# Mutating a minibinder against cyclochlorotine biosynthesis protein O

A phenylalanine ring stands out on one helix of cyclochlorotine biosynthesis protein O from Fusarium, the only aromatic side chain in a site that otherwise mixes aliphatic, polar and charged residues. An 88-residue minibinder faces this site. Every structure and binding effect described here is predicted by computation, not measured.

Target sequence: MSEAVELVDFDFHHDFDVETKYRGPPTPELEKAWDKLWRFDPVPFPENKLSMVNRTGGFRNGEEKLARLGDVKANVTEDERGPVAANFEVFHQIHCLNYLRQYTWRDWYFNHPDKVVIPQDMLASDVGARIHADHCIDYLRTTLMCHGDTTPFFTIIDPSQSMGARGDFSAHHKCKNFGKLQDWNRKHGVKFGSFAEEDQ

Starting binder sequence: MSKRFVRKEVLEALGYVKGLSADPDELLENIRGQIKRAQSMKKQGKISEEEYKRAVRLAARLRREVLRRKREGWTESDREELKRIIRG

Modelled complex:
């Protein structure tokens, strides 16, 4: 997993009115573009690295256990469970962002049910959908605070604006190469099934 | 505005034949379930794309009417009108 990390230089291009395939009312194409960002199979996680993330077998007094890639089969013995299943955090975080995007369009989906398949998450109860949205907001808040992007955000003098200024959304950033993270996951991802992996 | 009929066999599979809840909040929950069942039936090949669209348009229409009538004060005559909409 760590071998997938590469730092790259990247200029943002996010003027307020920029059009991208990720913005606007839901369409099948927009939903697919978002799904491609985060929908990946789990990968095997090395047993000897669980302590680095505080997830050895003693948590919750041993009453809870992590899912393993072999658990999809009925009556699996402990030896047949295989390695721990894991996903990159960033894909779950983008899934949360995609949920929030869908949630802001929830009424639109119900008012145009034949233009795009209504996402399963939007068919939950009103209370359930709101609780899921609250989880996503708080999880992303914590994630942003944990990483603390110190890239400078500038103000542009702009007399055409009512306050005489606007934000500069196009500054240069140093980023992880997201495409390389996706490519690594495609290579190592495991569909549900029984796999035994050697220690990594 | 043209009304699109949903076949009786599809209405039965979606759960409309057994009648409508008298409680508008329970009815809204049932409508979400009917959309889920229509999606499943299409994925399984049990209904065509056009039959699917008719079914979800019906569910959306019912949802809009329930929400509007709930804001205006829900009565038994509202429930009877929804039954007419389902019948087409």

The ring is Phe110, and like every target residue discussed, it is numbered above 100. On binder helix 3, Arg32 lies against Phe110 and Leu123 and forms a salt bridge with Asp126. Ile35 and Lys36 also touch Leu123, and Gln39 hydrogen bonds to Gln120 and the Ile118 backbone. On helix 4, Val56 and Ala60 meet Pro113, Lys53 and Arg57 meet Asp114, and Arg63 pairs with Asp107 while resting on Phe110.

Each round mutates the best design so far, and only improved variants are carried forward. Mutations arrive in groups, so any explanation involving just one is an inference.

## Round 1: Arg63Lys/Arg64Tyr

The Arg63Lys/Arg64Tyr variant is predicted to bind far less tightly than the starting design. Arg63 reaches both Asp107 and Phe110, whereas Arg64 only grazes Asn111. Lysine may not reproduce arginine's reach, or tyrosine may crowd the target helix, but the variant cannot be placed reliably enough to tell.

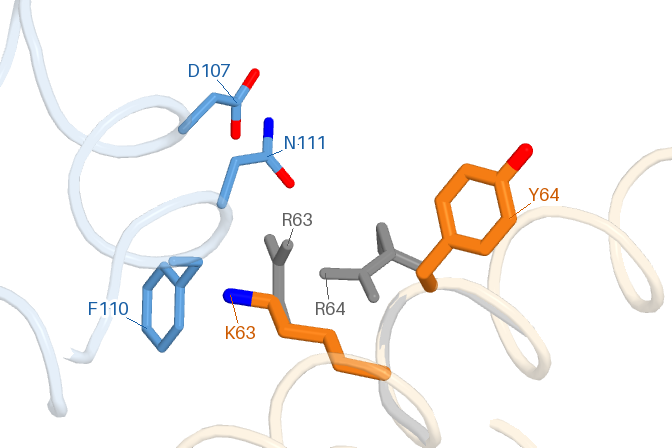
Arg63Lys/Arg64Tyr laid onto the earlier design's pose, with old side chains gray, new ones orange, and target Asp107, Phe110 and Asn111 blue. The close-ups each come from a single predicted structure, whose polar contacts are dashed; a bond that most other predictions lack is treated as absent in the text.

## Round 2: Lys36Arg/Lys53Asp/Arg63Gly

Computed affinity following Lys36Arg/Lys53Asp/Arg63Gly turns out much lower. No dependable binding geometry emerges, leaving only the old contacts as clues. Arginine is a conservative change beside Leu123, but aspartate may repel Asp114, and glycine removes the side chain that spans Asp107 and Phe110.

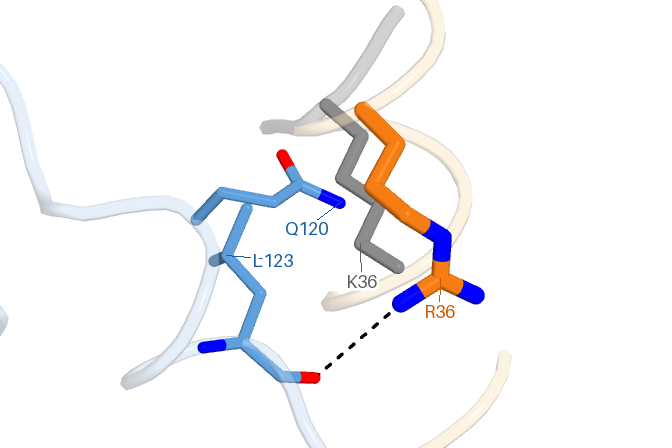
Lys36Arg beside target Gln120 and Leu123.

## Round 3: Arg32Leu/Arg64Lys

With Arg32Leu/Arg64Lys, predicted binding goes up, and both mutations are kept. Leu32 gives up arginine's salt bridge to Asp126 and hydrogen bond to the Ala124 backbone, but stays against Phe110 and Leu123. It plausibly suits these hydrophobic neighbours better, and it removes a positive charge from beside Arg106. Binder Arg63 switches from Asp107 to Asp126, itself approaching Arg106, while Lys64 makes no lasting contact.

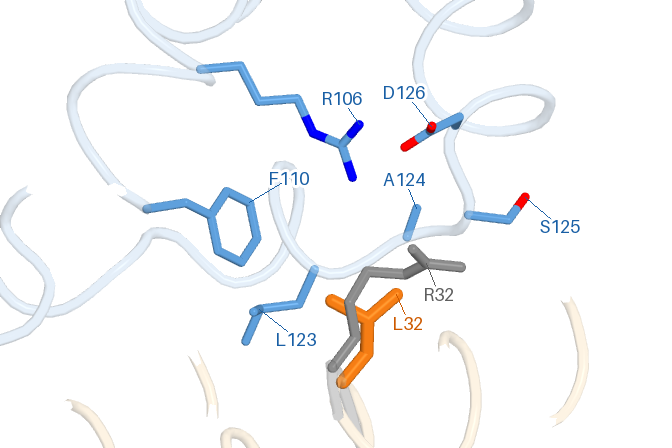
Arg32Leu among target Arg106, Phe110, Leu123 and Asp126.

## Round 4: Ser40Gly/Lys53Pro/Val56Ala

When Ser40Gly/Lys53Pro/Val56Ala is introduced, the modelled complex is weaker. Pro53 still touches Asp114 and Ala56 still touches Pro113, although Arg57 no longer packs against Asp114. Position 40 stays clear of the target. Glycine and proline both tend to destabilize helices, and alanine offers Pro113 less surface, so the cost may lie in folding as well as packing.

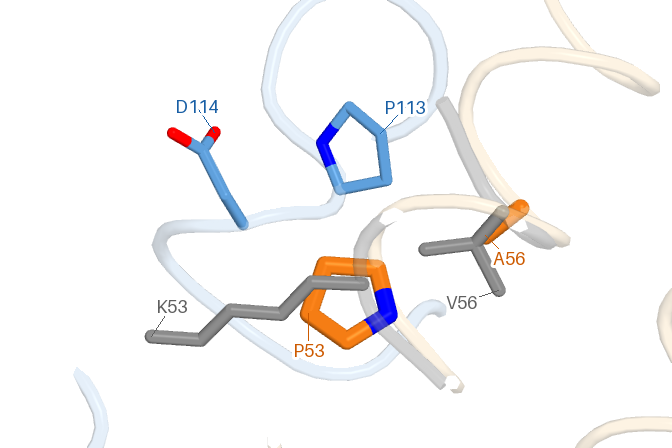
Lys53Pro/Val56Ala beside target Pro113 and Asp114.

## Round 5: Lys8Glu/Gln34Met/Leu67Lys

The binding prediction for Lys8Glu/Gln34Met/Leu67Lys is a gain, and all three are carried forward. Leu67, on helix 4, hardly reaches Asp126, whereas Lys67 forms a salt bridge with it. Leu32 also gains contact with Ala124. The new charge pair is the likeliest explanation, since positions 8 and 34, on helices 1 and 3, do not engage the target, though they could act through the fold.

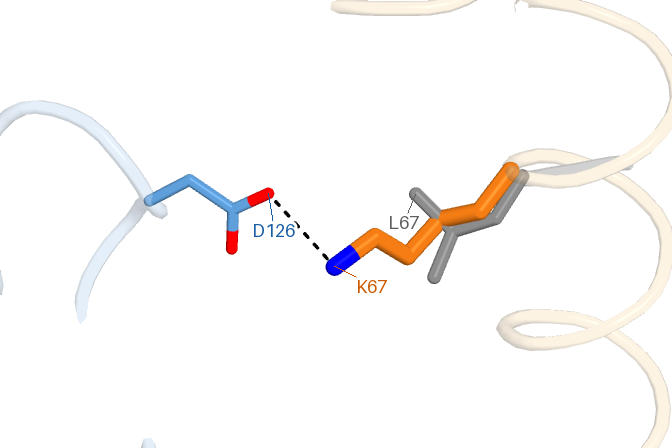
Leu67Lys beside target Asp126.

## Round 6: Leu32Phe/Arg57Met/Arg63Ile

The Leu32Phe/Arg57Met/Arg63Ile variant is expected to bind less tightly than the best design so far. Phe32 keeps leucine's partners, Met57 lies against Pro113 and Asp114, and Ile63 stays on Phe110. However, the arginines' salt bridges to Asp114 and Asp126 disappear, and Ile35 leaves Phe110. The new hydrophobic side chains apparently do not repay these losses.

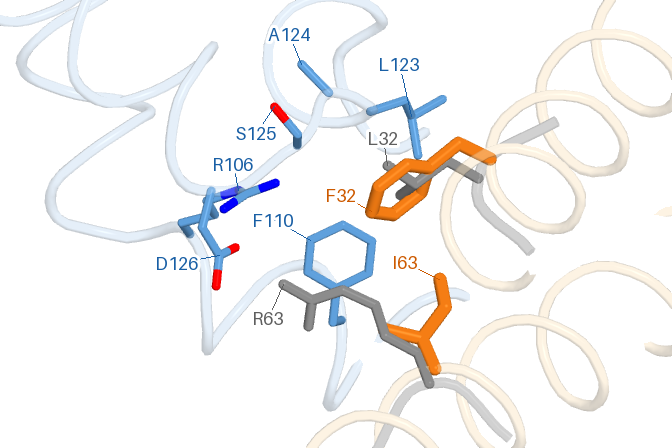
Leu32Phe/Arg63Ile among target Arg106, Phe110, Leu123 and Asp126.

## Round 7: Lys36Tyr/Arg63Ile

Predicted affinity following Lys36Tyr/Arg63Ile turns out lower. Ile63 again keeps Phe110 but forfeits the Asp126 salt bridge. Tyr36 touches Gln120 as well as Leu123, while Gln39 loses its hydrogen bond to Gln120, Leu32 leaves Ala124 and Ile35 leaves Phe110. The bulky tyrosine may disturb how helix 3 sits.

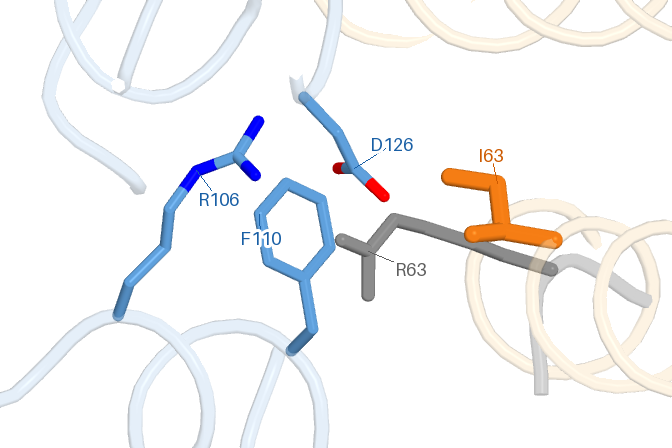
Arg63Ile among target Arg106, Phe110 and Asp126.

## Round 8: Arg57Ile/Arg63Phe

With Arg57Ile/Arg63Phe, computed binding goes up, making this the best design so far. Ile57 stays against Asp114 and Phe63 against Phe110, both without the former salt bridges. Ile35 leaves Phe110, but Ala60 now meets it, and Lys64 hydrogen bonds to Asn111. Round 6 sacrifices the same salt bridges with the opposite result, which suggests that an aromatic ring complements Phe110 better than a branched chain does.

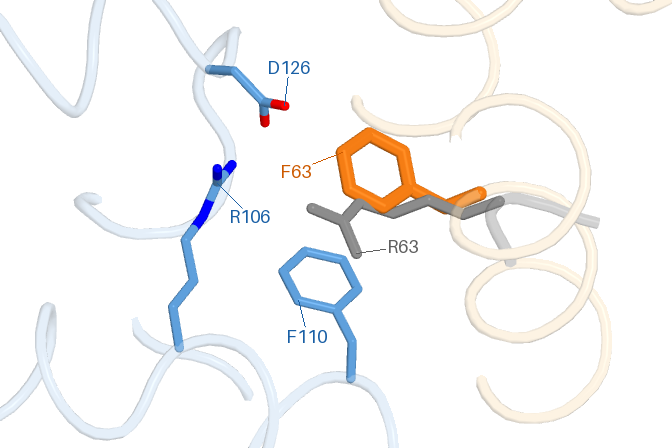
Arg63Phe among target Arg106, Phe110 and Asp126.

## Round 9: Ile35Arg/Tyr52Gln/Lys53Val

When Ile35Arg/Tyr52Gln/Lys53Val is introduced, the predicted complex is far weaker. Its arrangement is too uncertain to reveal new contacts. Ile35 normally nestles against Ile118 and Leu123, where burying a charge would probably be costly. The other mutations, at Tyr52 on the fringe of Val117 and Lys53 beside Asp114, may also contribute.

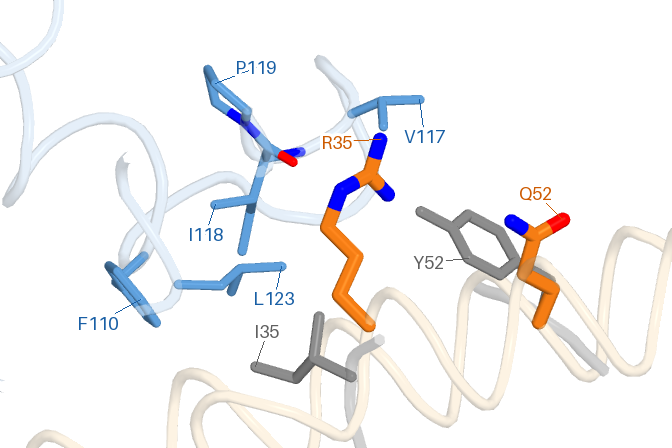
Ile35Arg/Tyr52Gln laid onto the earlier design's pose near target Phe110, Val117, Ile118 and Leu123.

## Round 10: Leu32Val/Ile57Met

The binding prediction for Leu32Val/Ile57Met is a loss. Met57 preserves the contact with Asp114, but Val32 reaches only Leu123, letting go of Phe110 and Ala124. Valine, one carbon smaller than leucine, seems too short to span this patch.

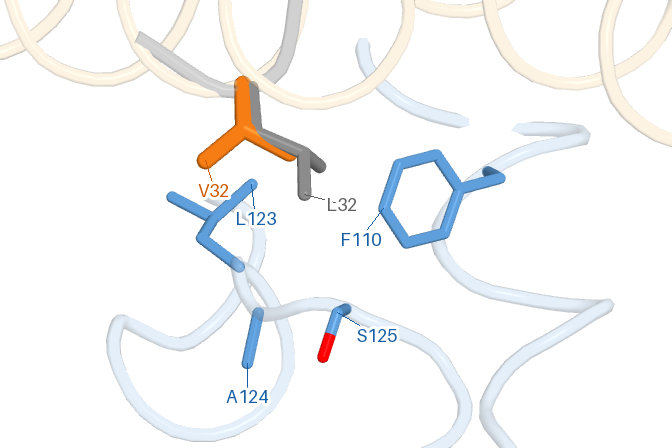
Leu32Val near target Phe110, Leu123 and Ala124.

## Round 11: Lys36Leu/Gln39Lys/Lys53Arg

The Lys36Leu/Gln39Lys/Lys53Arg variant is predicted to bind far less tightly than the best design so far. Leu36 cannot make the hydrogen bond that Lys36 now donates to the Leu123 backbone. Lys39 still bonds to Gln120 but loses Val117 and the Ile118 backbone. Arg53 disengages from Asp114, as do Ile35 from Ile118 and Val56 from Pro113. The backbone hydrogen bonds may be what aligns the target's loops with the binder.

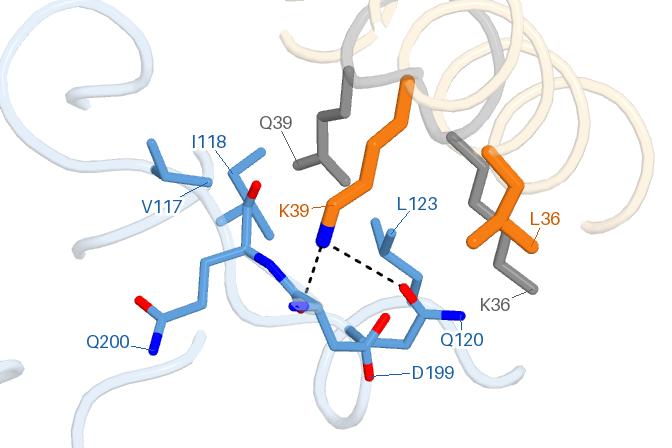
Lys36Leu/Gln39Lys near target Val117, Ile118, Gln120 and Leu123.

## Round 12: Lys18Glu/Leu32Glu/Lys64Arg

Modelled affinity following Lys18Glu/Leu32Glu/Lys64Arg turns out much lower. Glu32 loses Phe110 and places a carboxylate against Leu123 and Ala124, probably shedding water with little compensation. Arg64 keeps the Asn111 hydrogen bond and adds one to the Phe110 backbone, yet this does not rescue the variant. Position 18, on helix 2, has no stable target contact.

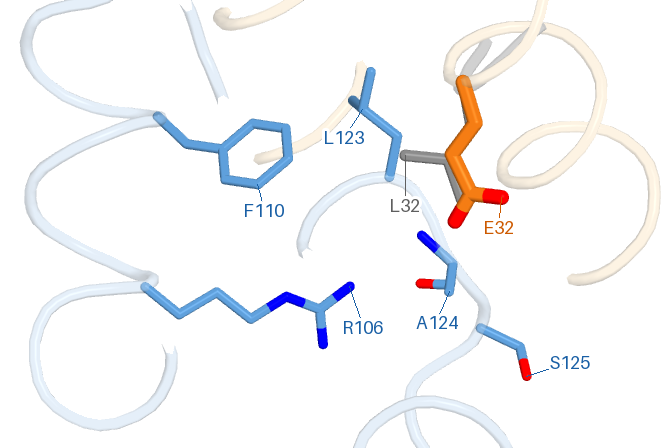
Leu32Glu among target Arg106, Phe110, Leu123 and Ala124.

## Round 13: Ser40Ala/Phe63Ile/Lys64Arg

With Ser40Ala/Phe63Ile/Lys64Arg, predicted binding goes down sharply. Ile63 still touches Phe110, but Ala60 loses that ring and Leu32 loses Ala124. Arg64 bonds to the Phe110 backbone instead of Asn111, and Ala40 remains outside the interface. The result fits a preference for phenylalanine at 63, although Arg64 also appears in the previous large loss and may share the blame.

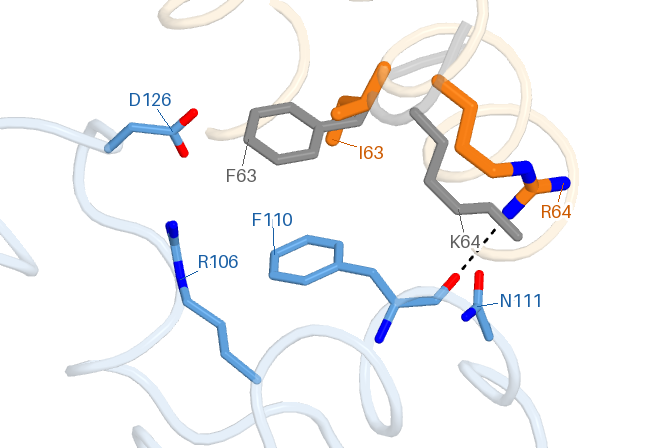
Phe63Ile/Lys64Arg among target Arg106, Phe110, Asn111 and Asp126.

## Round 14: Gln39Val/Gln44Val/Lys67Val

When Gln39Val/Gln44Val/Lys67Val is introduced, the computed complex is much weaker. Val39 still meets Val117, but its side chain cannot hydrogen bond to Ile118 or Gln120. Val67 merely brushes Asp126, and position 44 engages the target in neither form. Removing well-matched polar groups from both interface helices is the probable cause.

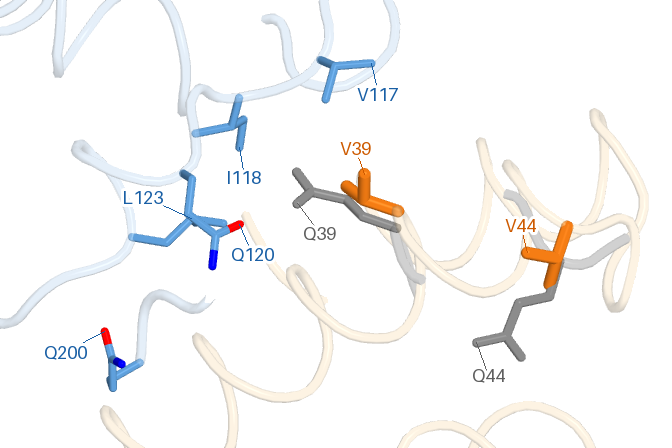
Gln39Val/Gln44Val with target Val117, Ile118, Gln120 and Leu123.

## Round 15: Ser40His/Lys53Arg/Phe63Arg

The binding prediction for Ser40His/Lys53Arg/Phe63Arg is a loss. His40 finds no steady partner, and Arg53 stays against Asp114. Arg63 recovers its Asp126 salt bridge and Ile35 returns to Phe110, but Ala60 leaves the ring and Lys64 releases Asn111. This reverses much of round 8, suggesting that the arrangement around Phe63 is worth more than the salt bridge.

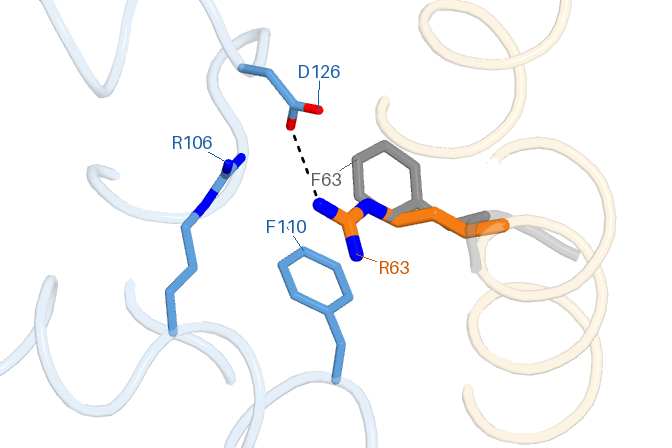
Phe63Arg among target Arg106, Phe110 and Asp126.

## Lys8Glu/Arg32Leu/Gln34Met/Arg57Ile/Arg63Phe/Arg64Lys/Leu67Lys

The best design overall comes from round 8 and includes the mutations of rounds 3 and 5. It is predicted to bind far better than the starting design, with a confidently modelled interface.

Final binder sequence: MSKRFVREEVLEALGYVKGLSADPDELLENILGMIKRAQSMKKQGKISEEEYKRAVILAARLFKEVKRRKREGWTESDREELKRIIRG

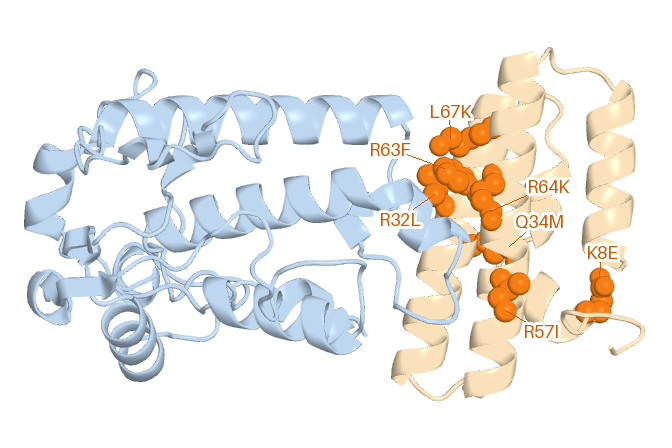
The final complex, with the target pale blue, the binder pale orange and side chains that differ from the start as orange spheres.

The predictions favor a hydrophobic centre built around target Phe110, Ile118 and Leu123. The binder supplies it with leucine at 32, isoleucine at 35 and phenylalanine at 63, while Val56 and Ala60 cover Pro113. Around that centre they favor specific polar partners: Gln39 for Gln120 and the Ile118 backbone, Lys36 for the Leu123 backbone, Lys64 for Asn111 and Lys67 for Asp126. Lys53 and Ile57 rest against Asp114, where a salt bridge appears dispensable.

With the caution that no mutation is tested alone, the predictions disfavor charge at 32 or 35, valine or phenylalanine in place of Leu32, isoleucine at 63, and arginine in place of Lys64. They also argue against putting glycine or proline in the interface helices, and against giving up the polar contacts of Lys36, Gln39 and Lys67.